# Lab notebook: an antibody against a ribbon-helix-helix domain-containing protein

The target is the ribbon-helix-helix domain-containing protein from unclassified Azospirillum.

Target sequence: MKTNKIAIVFTLCETPMTVELEEEFWDGLQDVAACQNTDLATLVERLNCRRGAESLTSALRMFAISYYRSAAKAQESGAVLLRAN

Starting antibody, heavy then light chain, each numbered sequentially: VH: EVQLQESGPSLVKPSQTLSLTCSVTGDSINKHRKSWIRKFPGNKLEYMGYITLIGRIFYHPSLKSRISITRDTSKNQYYLQLNSVTTEDTATYYCASLNGTVWGAGTTVTVSS VL: DIVLTQSPATLSVTPGDSVSLSCRASQSVSKFFHWYQQKSHESPRLLIKYANFLLSGIPSRFSGSGSGTDFTLSINSVETEDFGMYFCQQLQSGLRTFGGGTKLEIK

Structure prediction before any mutation:
């Protein structure tokens, strides 16, 4: 399935940063932010501060992938996933 | 083809619990976020809450003390329970999925003495 | 809480007119913003995702613009099937709130 890439500009530490991700990654990151009791802009800022050497886009992509992997494992095992923090 | 269908009572008395079921066909309940939304008389929409792919549940703060959203993957259904209803809970209730592209037809629930 | 304010509340037009509907957010939602249409006796229908991405099957006379706090839905040459309610929705916060709606009605 082909999904559209969506470019979002965040102002982080007074610097505009553009992140381009496929729609499904943005959708997953919305759920990740909700699980952390925050909004998406705040999640992005936190990851930007903690990402080290990797790009912001790569850090966000990995977070979305981890979310979908956790969802797939929960469905496979029938286990109830723990709350994300 | 994905379809959602709401079912439950059309009339509930004040102080009782409103219970609704959303039956999902053509998709696994776990593949996409599943939501409950309601439309009040006067055409106002309220996003009541949702359940994520991993089973985490989120509620509108004004409803948090009275609302419960659950799912049963073996039946491919998810549920709304709203406790201690008042006439202010009279609305058309919708289930929705696939990021807002698929909605049930809605079920009108009247809360009346 | 992010509050979405839609204006005008009611817009009366003749088929063939071009119109713009406004939605303002109390704080930035970037492009995490959708538009819905709801006709009488129907469920809401998603028209536009991420402020300006038109869904497949939606007529090209619909378009969206904006980012941050100010958003516009435009309908070029309104047709009789376009009358009904229009709602904006923000998805920046987990509350995923809707605006109060704009009623598009025949003059």
């Amino acid at each position: 399935m082909k999904t559209n890439k969506i470019a979002i500009v965040f102002t982080l530490c007074e610097t505009p940063m553009t992140v381009e991700l496929e729609e499904e990654f943005w959708d997953g990151l919305q759920d990740v932010a909700a699980c952390q009791n925050t909004d998406l802009a705040t999640l992005v800022e936190r990851l930007n501060c903690r990402r080290g050497a990797e790009s912001l886009t790569s850090a966000l992509r990995m977070f979305a992938i981890s979310y979908y992997r956790s969802a797939a494992k929960a469905q496979e095992s029938g286990a109830v996933l723990l709350r994300a923090n | 083809e994905v379809q959602l269908q709401e079912s439950g009572p059309s009339l509930v008395k004040p102080s009782q619990t409103l219970s609704l079921t959303c039956s999902v066909t053509g998709d696994s309940i776990n593949k996409h976020r599943k939501s409950w939304i309601r439309k009040f008389p006067g055409n106002k929409l309220e996003y009541m809450g949702y359940i994520t792919l991993i089973g985490r549940i989120f509620y509108h703060p004004s409803l948090k003390s009275r609302i419960s959203i659950t799912r049963d993957t073996s039946k491919n259904q998810y549920y709304l329970q709203l406790n201690s209803v008042t006439t202010e809970d009279t609305a058309t209730y919708y289930c929705a999925s696939l990021n807002g592209t698929v909605w049930g037809a809605g079920t009108t629930v009247t809360v009346s003495s | 809480d992010i509050v979405l304010t839609q204006s005008p509340a009611t817009l009366s037009v003749t088929p063939g007119d071009s119109v713009s509907l406004s939605c303002r957010a109390s704080q930035s939602v970037s492009k995490f913003f959708h538009w819905y249409q709801q006709k009488s006796h129907e469920s809401p229908r998603l028209l536009i995702k991420y402020a300006n991405f038109l869904l497949s099957g939606i007529p090209s006379r619909f378009s969206g613009s904006g980012s941050g706090t100010d958003f516009t839905l435009s309908i070029n040459s309104v047709e009789t099937e376009d009358f009904g309610m229009y709602f904006c929705q923000q998805l920046q916060s987990g509350l995923r709130t809707f605006g109060g709606g704009t009623k598009l009605e025949i003059k």

No antibody described here has been made or tested; the structures and the binding effects are all computed predictions.

## 1. Heavy-chain R33→D with light-chain Y50→W

The template is the starting antibody. Heavy-chain R33, in CDR-H1, forms salt bridges with the target's D27 and D31, and its side chain also hydrogen-bonds to the backbone of D27. Light-chain Y50, in CDR-L2, packs against the target's I6 and E23. The first edit reverses a charge; the second enlarges an aromatic ring.

Predicted affinity stays about level, and the template is kept. Heavy-chain D33 no longer holds the target, as expected for an acid facing acids. Light-chain W50 now reaches I6, W26, D27 and Q30, while light-chain K49 and R96 pick up salt bridges with D27 and D31. These gains may offset the lost arginine, but the pair cannot show how much each edit matters.

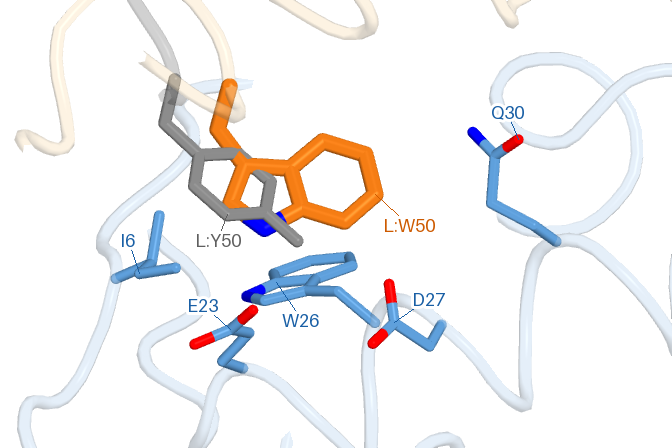
Light-chain Y50→W near the target's I6, E23, W26, D27 and Q30, with the old side chain in gray, the new one in orange and the target's residues in blue. In every panel, a dashed line is a polar contact in that particular model; the text goes by what most predictions agree on, which may be fewer bonds.

## 2. Light-chain F53→W

Light-chain F53 sits in CDR-L2, beside the light chain's contacts with I6 and E23, but has no lasting contact of its own. The edit swaps one aromatic side chain for a larger one.

The candidate is predicted to bind about as well as the template, which stays in place. W53 does find the target, packing on N4 and I6. The added aromatic surface is probably worth little here, at the rim of contacts that already exist.

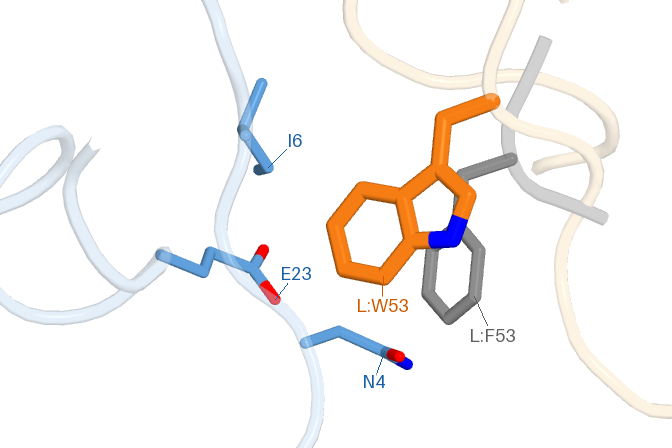
Light-chain F53→W near the target's N4, I6 and E23.

## 3. Heavy-chain I54→F with heavy-chain F58→L

Both positions are in CDR-H2. In the template, I54 packs against the target's Y67, S70 and A71, and F58 lies on A34 and C35. One edit adds an aromatic ring and the other removes one.

The candidate comes out behind in the prediction, and its edits are dropped. F54 still packs on Y67 and A71 but loses S70, while L58 only grazes A34. Nearby, heavy-chain L53 gives up its packing on A71, and its backbone hydrogen bond moves from Y67 to Q75, replacing the one N30 had made. The smaller side chain at 58 probably covers less of the target, though the two edits were not separated.

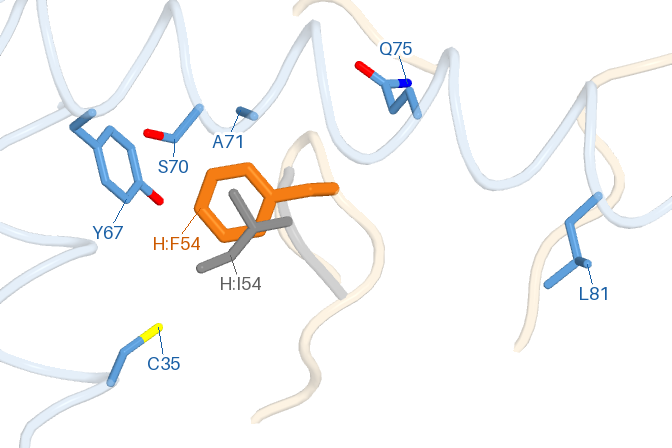
Heavy-chain I54→F near the target's C35, Y67, S70, A71, Q75 and L81.

## 4. Heavy-chain Y50→P

Heavy-chain Y50, in CDR-H2, lightly brushes the target's D31 and A34. The edit replaces its large aromatic side chain with proline, which is small and rigid.

This edit is predicted to weaken binding, so the template is unchanged. P50 makes no lasting contact with the target. Losing the tyrosine's bulk is a likely cause, although its original contact was slight, and proline may also disturb the loop.

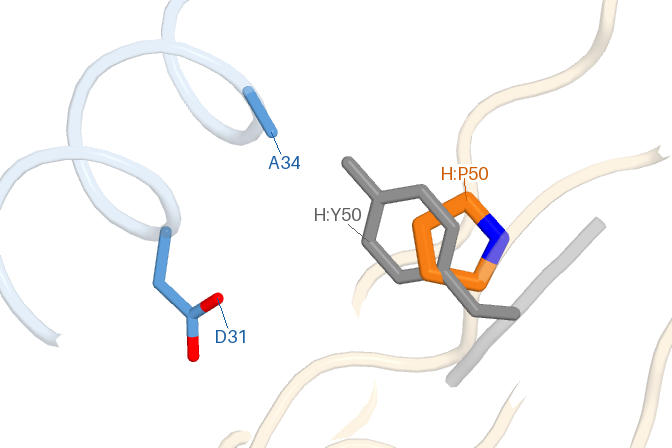
Heavy-chain Y50→P near the target's D31 and A34.

## 5. Heavy-chain T52→G

Heavy-chain T52, also in CDR-H2, packs against the target's D31. Glycine removes the side chain altogether.

Predicted affinity falls by a large margin, and the edit is not carried forward. The model no longer settles on a trustworthy arrangement of the two proteins, so no new contacts can be read. Glycine offers D31 no side chain and makes the loop more flexible; either could contribute.

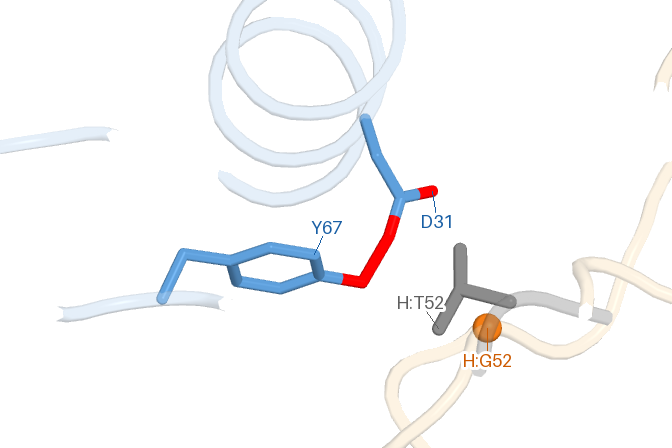
Heavy-chain T52→G near the target's D31 and Y67.

## 6. Heavy-chain R56→D

In the template, heavy-chain R56 of CDR-H2 packs against the target's C35 and R83. The edit turns a long positive side chain into a short negative one.

The result is predicted to diminish binding, and the arginine stays. D56 keeps its contact with C35 but loses R83. Since R83 is itself positive, simple charge pairing there would not have predicted the drop. A negative charge may suit this part of the surface poorly, but the contacts leave the matter open.

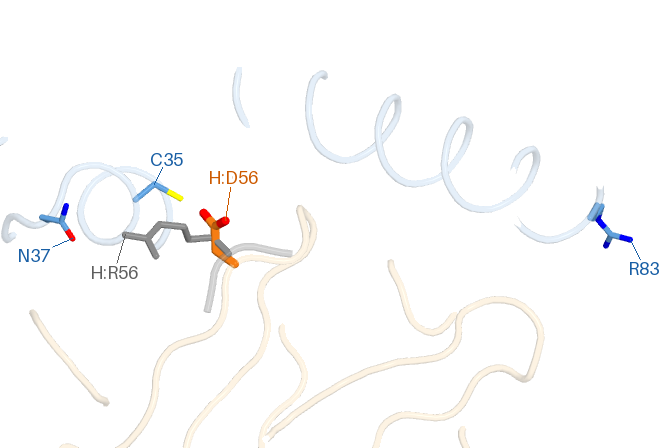
Heavy-chain R56→D near the target's C35, N37 and R83.

## 7. Light-chain S30→L

Light-chain S30, in CDR-L1, comes only marginally close to the target's I8. The edit exchanges a small polar side chain for a larger, greasy one.

The candidate comes out ahead in the prediction and becomes the new template. L30 packs against I8, F10 and A41, and the side chain of light-chain Q92 gains a hydrogen bond to the backbone of L40. Leucine probably suits this spot because its neighbors on the target are themselves hydrophobic. As this was a single edit, the predicted gain belongs to it.

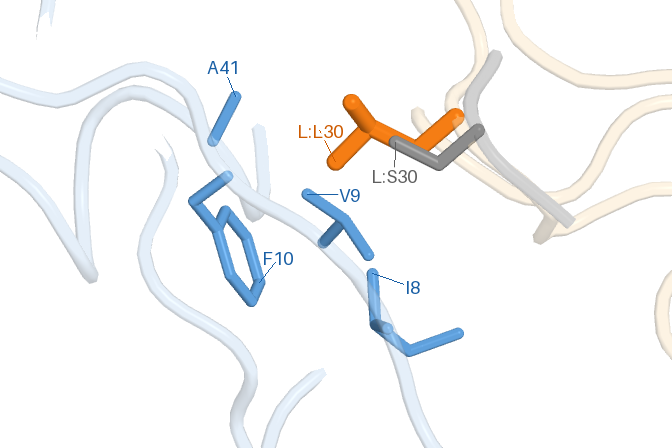
Light-chain S30→L near the target's I8, V9, F10 and A41.

## 8. Light-chain Q92→Y

Light-chain Q92, in CDR-L3, packs on the target's D39. It also bonds to L40 twice, backbone to backbone and from its side chain to L40's backbone. The edit brings in a larger, aromatic side chain.

On the current template, this is predicted to weaken binding, and Q92 is retained. The antibody settles differently on the target, and Y92 merely skims E24. The tyrosine may be too bulky for the original arrangement, though the contacts do not show what drives the change.

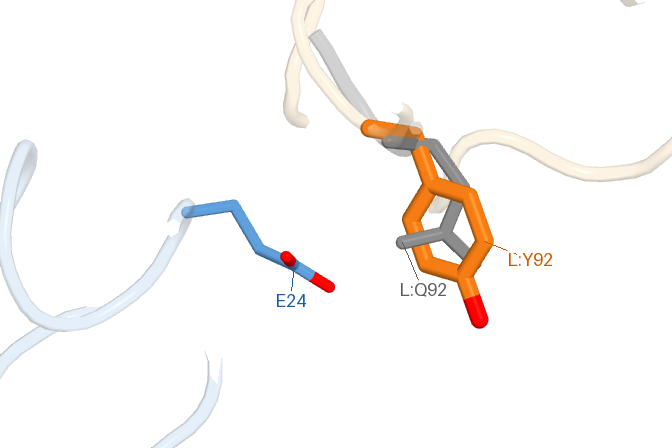
Light-chain Q92→Y near the target's E24, with the old binder laid onto the new pose.

## 9. Heavy-chain T101→K

Heavy-chain T101 lies in CDR-H3 but makes no stable contact with the target. The edit puts a long, positively charged side chain in place of a small, neutral one.

Predicted affinity drops sharply, and the template stands. K101 does not contact the target either, but the antibody shifts, and heavy-chain N30 loses both its backbone hydrogen bond to Q75 and its packing there. The contacts do not explain the size of the loss; the bulkier lysine may disturb the loop indirectly.

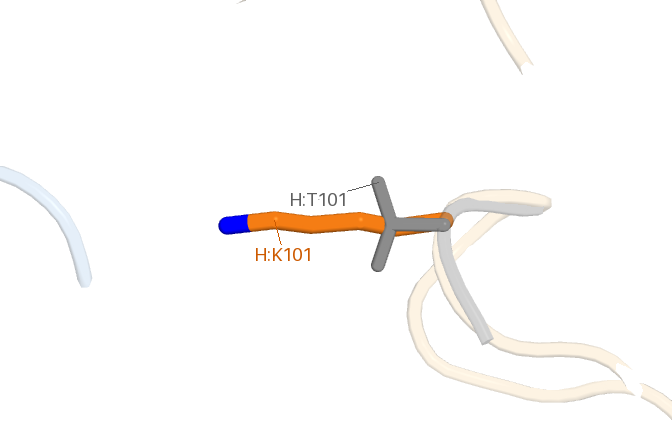
Heavy-chain T101→K, with the old binder laid onto the new pose and no target residue close enough to be drawn.

## 10. Light-chain L30→F with light-chain K31→I

These neighbors share CDR-L1. L30 packs against the target's I8, F10 and A41, and K31 also rests on I8. The edits replace leucine with an aromatic residue and lysine with an uncharged, greasy one.

The pair is predicted to diminish binding, so neither edit is kept. The antibody adopts a different placement, in which F30 lies against I65 and I31 has only a faint contact with R69. The larger ring may not fit where leucine did, but the lysine changed too, so the cause remains unassigned.

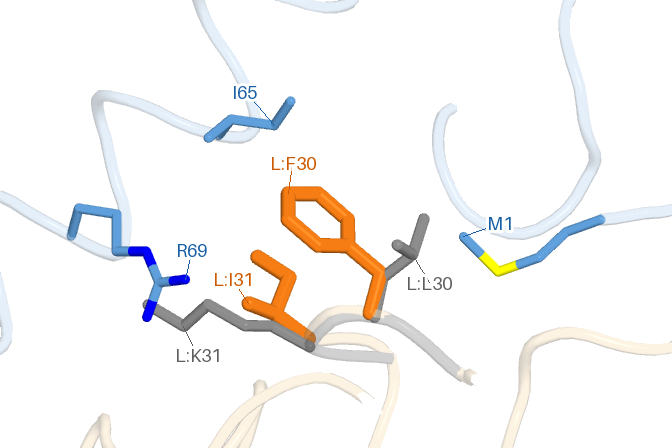
Light-chain L30→F and K31→I near the target's M1, I65 and R69, with the old binder laid onto the new pose.

## 11. Heavy-chain I54→L with heavy-chain R56→I

In CDR-H2 of the current template, I54 packs on the target's Y67 and A71, and R56 lies against C35. The first edit keeps a greasy side chain of the same size; the second removes a positive charge.

The prediction shows no meaningful difference, and the template remains. L54 touches Y67, S70 and A71, while I56 still covers C35. The likely reason is that both replacements keep hydrophobic surface against the target.

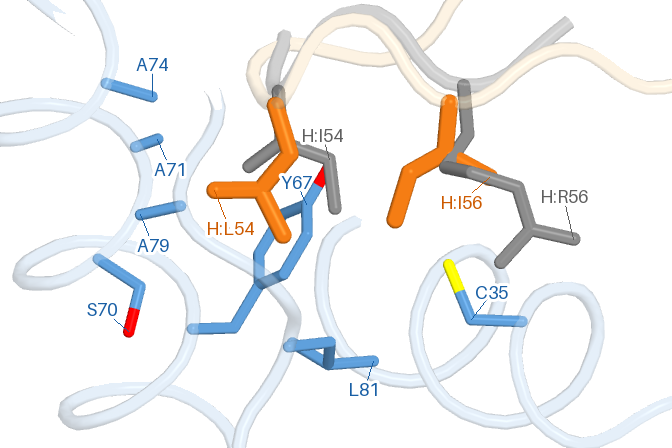
Heavy-chain I54→L and R56→I near the target's C35, Y67, S70, A71, A74, A79 and L81.

## 12. Heavy-chain T52→S with heavy-chain L53→N

Two adjacent CDR-H2 residues change. T52 packs on the target's D31, and L53 on Y68 and A71. Serine is slightly smaller than threonine; asparagine is polar where leucine is greasy.

The candidate comes out behind, and both edits are set aside. Neither new side chain holds the target. The antibody also shifts: heavy-chain N30 loses Q75, and F58 loses C35. Polar asparagine is probably a poor substitute for leucine beside Y68 and A71, but serine's share cannot be judged.

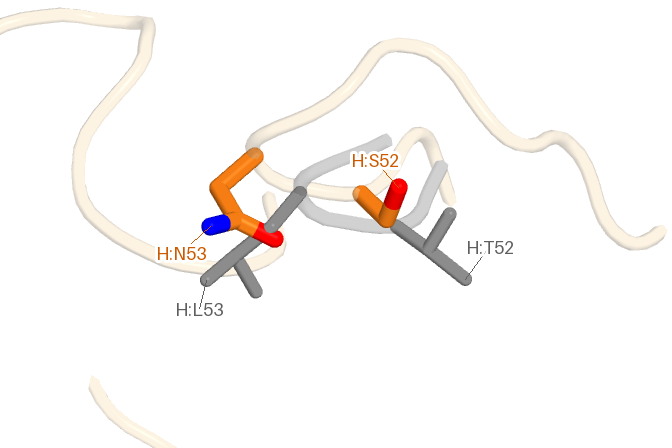
Heavy-chain L53→N and T52→S, with the old binder laid onto the new pose and no target residue close enough to be drawn.

## 13. Heavy-chain N30→D with light-chain Y50→R

Heavy-chain N30, in CDR-H1, packs on the target's Q75 and bonds to it through its own backbone. Light-chain Y50 packs on I6, E23 and W26. The edits introduce a negative charge on the heavy chain and a positive one on the light chain.

Predicted affinity falls, and the template is kept. D30 preserves both contacts with Q75. R50 gains a salt bridge with E23 and still packs on I6 and E23, but it loses W26. The new charge pairing evidently does not bring a net gain, perhaps because light-chain K49 already pairs with E23.

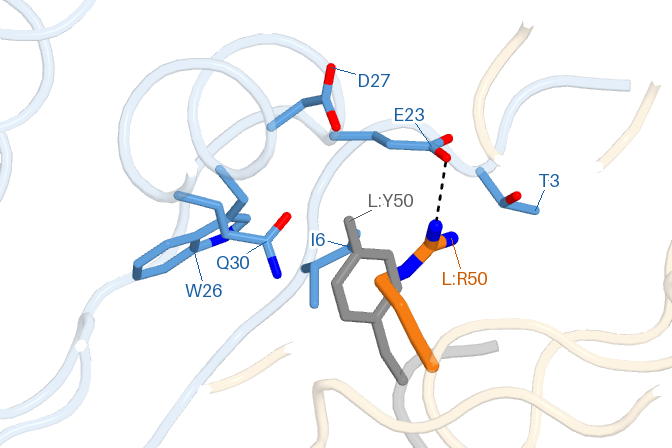
Light-chain Y50→R near the target's T3, I6, E23, W26, D27 and Q30.

## 14. Light-chain Y50→L with light-chain Q92→Y

Y50 again starts against the target's I6, E23 and W26, and Q92 against D39 and L40. This candidate trades an aromatic side chain for a greasy one in CDR-L2 and introduces an aromatic one in CDR-L3.

Overall, predicted binding barely moves, and the template stays. L50 keeps I6 and E23 without W26. Y92 packs on D39 and bonds to it, and its side chain also bonds to the backbone of A41. Heavy-chain N99 gains a hydrogen bond to D27. Tyrosine's size and polar hydroxyl may suit this site when the antibody keeps its placement, unlike in candidate 8.

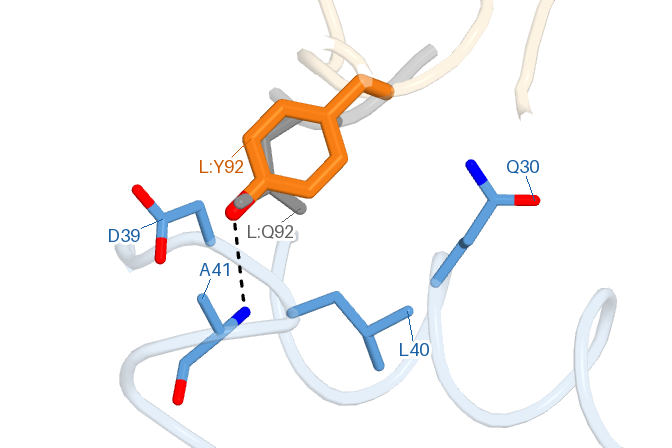
Light-chain Q92→Y near the target's Q30, D39, L40 and A41.

## 15. Light-chain F32→Y with light-chain Y50→R

Light-chain F32, in CDR-L1, packs among the target's I8, W26 and L40. Y50 covers I6, E23 and W26. The first edit adds a hydroxyl to an aromatic ring; the second brings in a positive charge.

Together they are predicted to weaken binding greatly, and neither is adopted. Y32 keeps all its contacts and adds Q30, while R50 holds I6 and forms a salt bridge with E23. Light-chain K31 loses I8, and K49 loses its packing on E23. The added hydroxyl may be unwelcome in such greasy surroundings, but the contacts do not account for so large a fall.

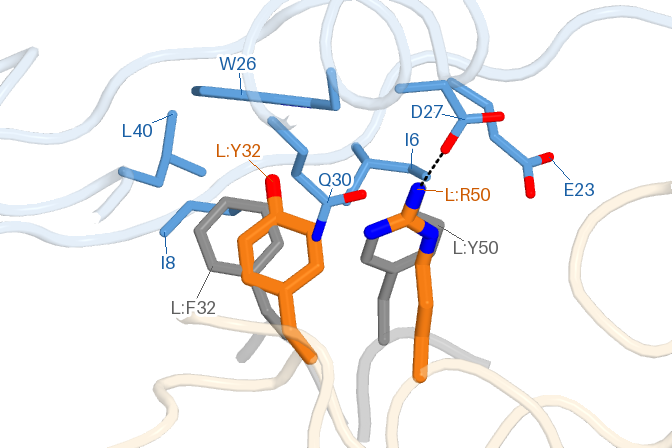
Light-chain F32→Y and Y50→R near the target's I6, I8, E23, W26, D27, Q30 and L40.

## 16. Heavy-chain L98→K with light-chain Q92→Y

Heavy-chain L98 is in CDR-H3 and has no stable contact with the target. Light-chain Q92 packs on D39 and bonds twice to L40. The edits add a positive charge to one loop and an aromatic ring to the other.

The pair is predicted to strengthen binding, and both edits enter the new template. K98 still does not touch the target. Y92 packs on D39, and its side chain bonds to the backbone of A41. Heavy-chain N99 bonds to D27, and light-chain Y50 to E23. Lysine's charge may help at a distance, given the acidic residues on the target, but it was never tried alone, so the gain belongs to the pair.

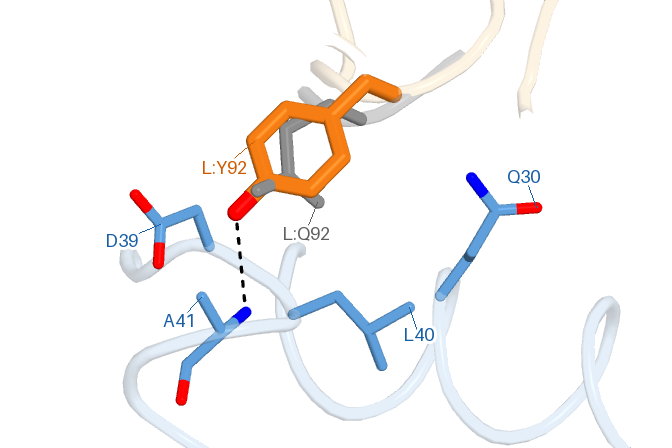
Light-chain Q92→Y near the target's Q30, D39, L40 and A41.

## 17. Heavy-chain R56→F with light-chain Y92→K

In the current template, heavy-chain R56 packs on the target's C35, and its side chain bonds to C35's backbone. Light-chain Y92 packs on D39 and bonds to the backbone of A41. One edit replaces a charge with an aromatic ring, and the other does the reverse.

The candidate falls behind in the prediction, and the template holds. F56 packs on A34 and C35 but cannot replace arginine's hydrogen bond. K92 forms a salt bridge with D39 and loses A41. Charge pairing at D39 may not repay what tyrosine provided, though the joint test leaves this uncertain.

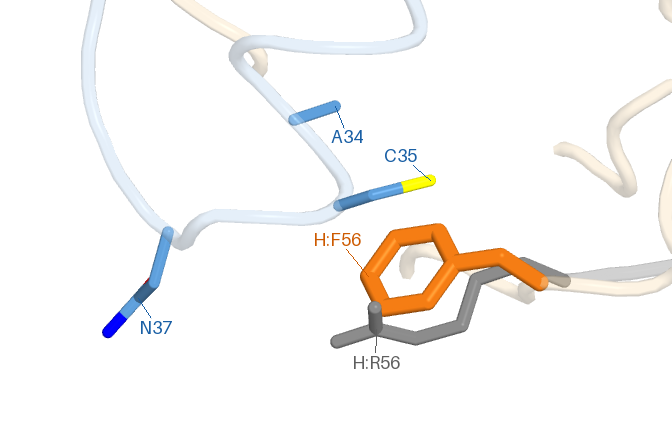
Heavy-chain R56→F near the target's A34, C35 and N37.

## The best design

The overall best is candidate 16. It differs from the starting antibody by light-chain S30→L, light-chain Q92→Y and heavy-chain L98→K, and its predicted affinity is far higher.

Final antibody, heavy then light chain: VH: EVQLQESGPSLVKPSQTLSLTCSVTGDSINKHRKSWIRKFPGNKLEYMGYITLIGRIFYHPSLKSRISITRDTSKNQYYLQLNSVTTEDTATYYCASKNGTVWGAGTTVTVSS VL: DIVLTQSPATLSVTPGDSVSLSCRASQSVLKFFHWYQQKSHESPRLLIKYANFLLSGIPSRFSGSGSGTDFTLSINSVETEDFGMYFCQQLYSGLRTFGGGTKLEIK

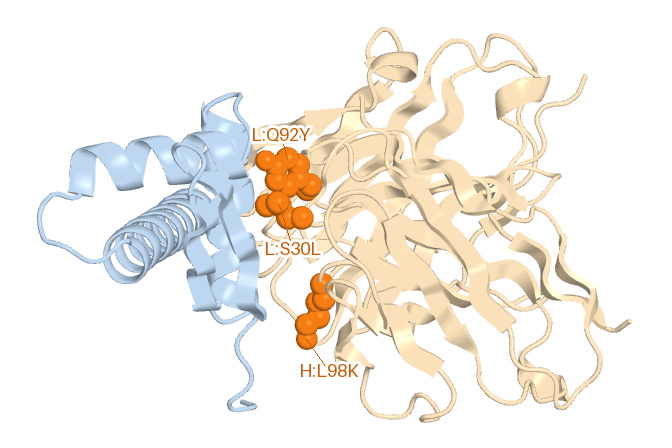
The whole final complex, with the target in pale blue, the binder in pale orange and the side chains that differ from the start as orange spheres.

## What this target wants from a binder

The predictions favor a heavy chain that lays CDR-H2 along the target's helices. Greasy side chains suit positions 53 and 54, against Y67, Y68 and A71; leucine and isoleucine both serve at 54. Threonine at 52, against D31, looks important, since glycine alone brings a large predicted loss. Tyrosine at 50 is better kept than proline. At 56, arginine is the safest choice: aspartate alone does worse, while isoleucine holds level in a pair. Phenylalanine at 58 appears useful, though it was only tested alongside another edit.

On the light chain, the clearest lesson is leucine at 30, facing I8, F10 and A41. Phenylalanine at 32 fills a greasy setting and is probably best left alone. Position 50 tolerates tryptophan or leucine in pairs, whereas both pairs containing arginine fall. Tyrosine at 92 depends on context: worse alone, level with one partner and better with heavy-chain K98.

The target's acids, D27, D31, E23 and D39, invite positive or hydrogen-bonding partners, such as heavy-chain R33 and light-chain K49. Yet an extra salt bridge does not guarantee a gain, and losing R33's contacts was offset in one pair. In CDR-H3, lysine is best avoided at 101, even though the best pair includes it at 98.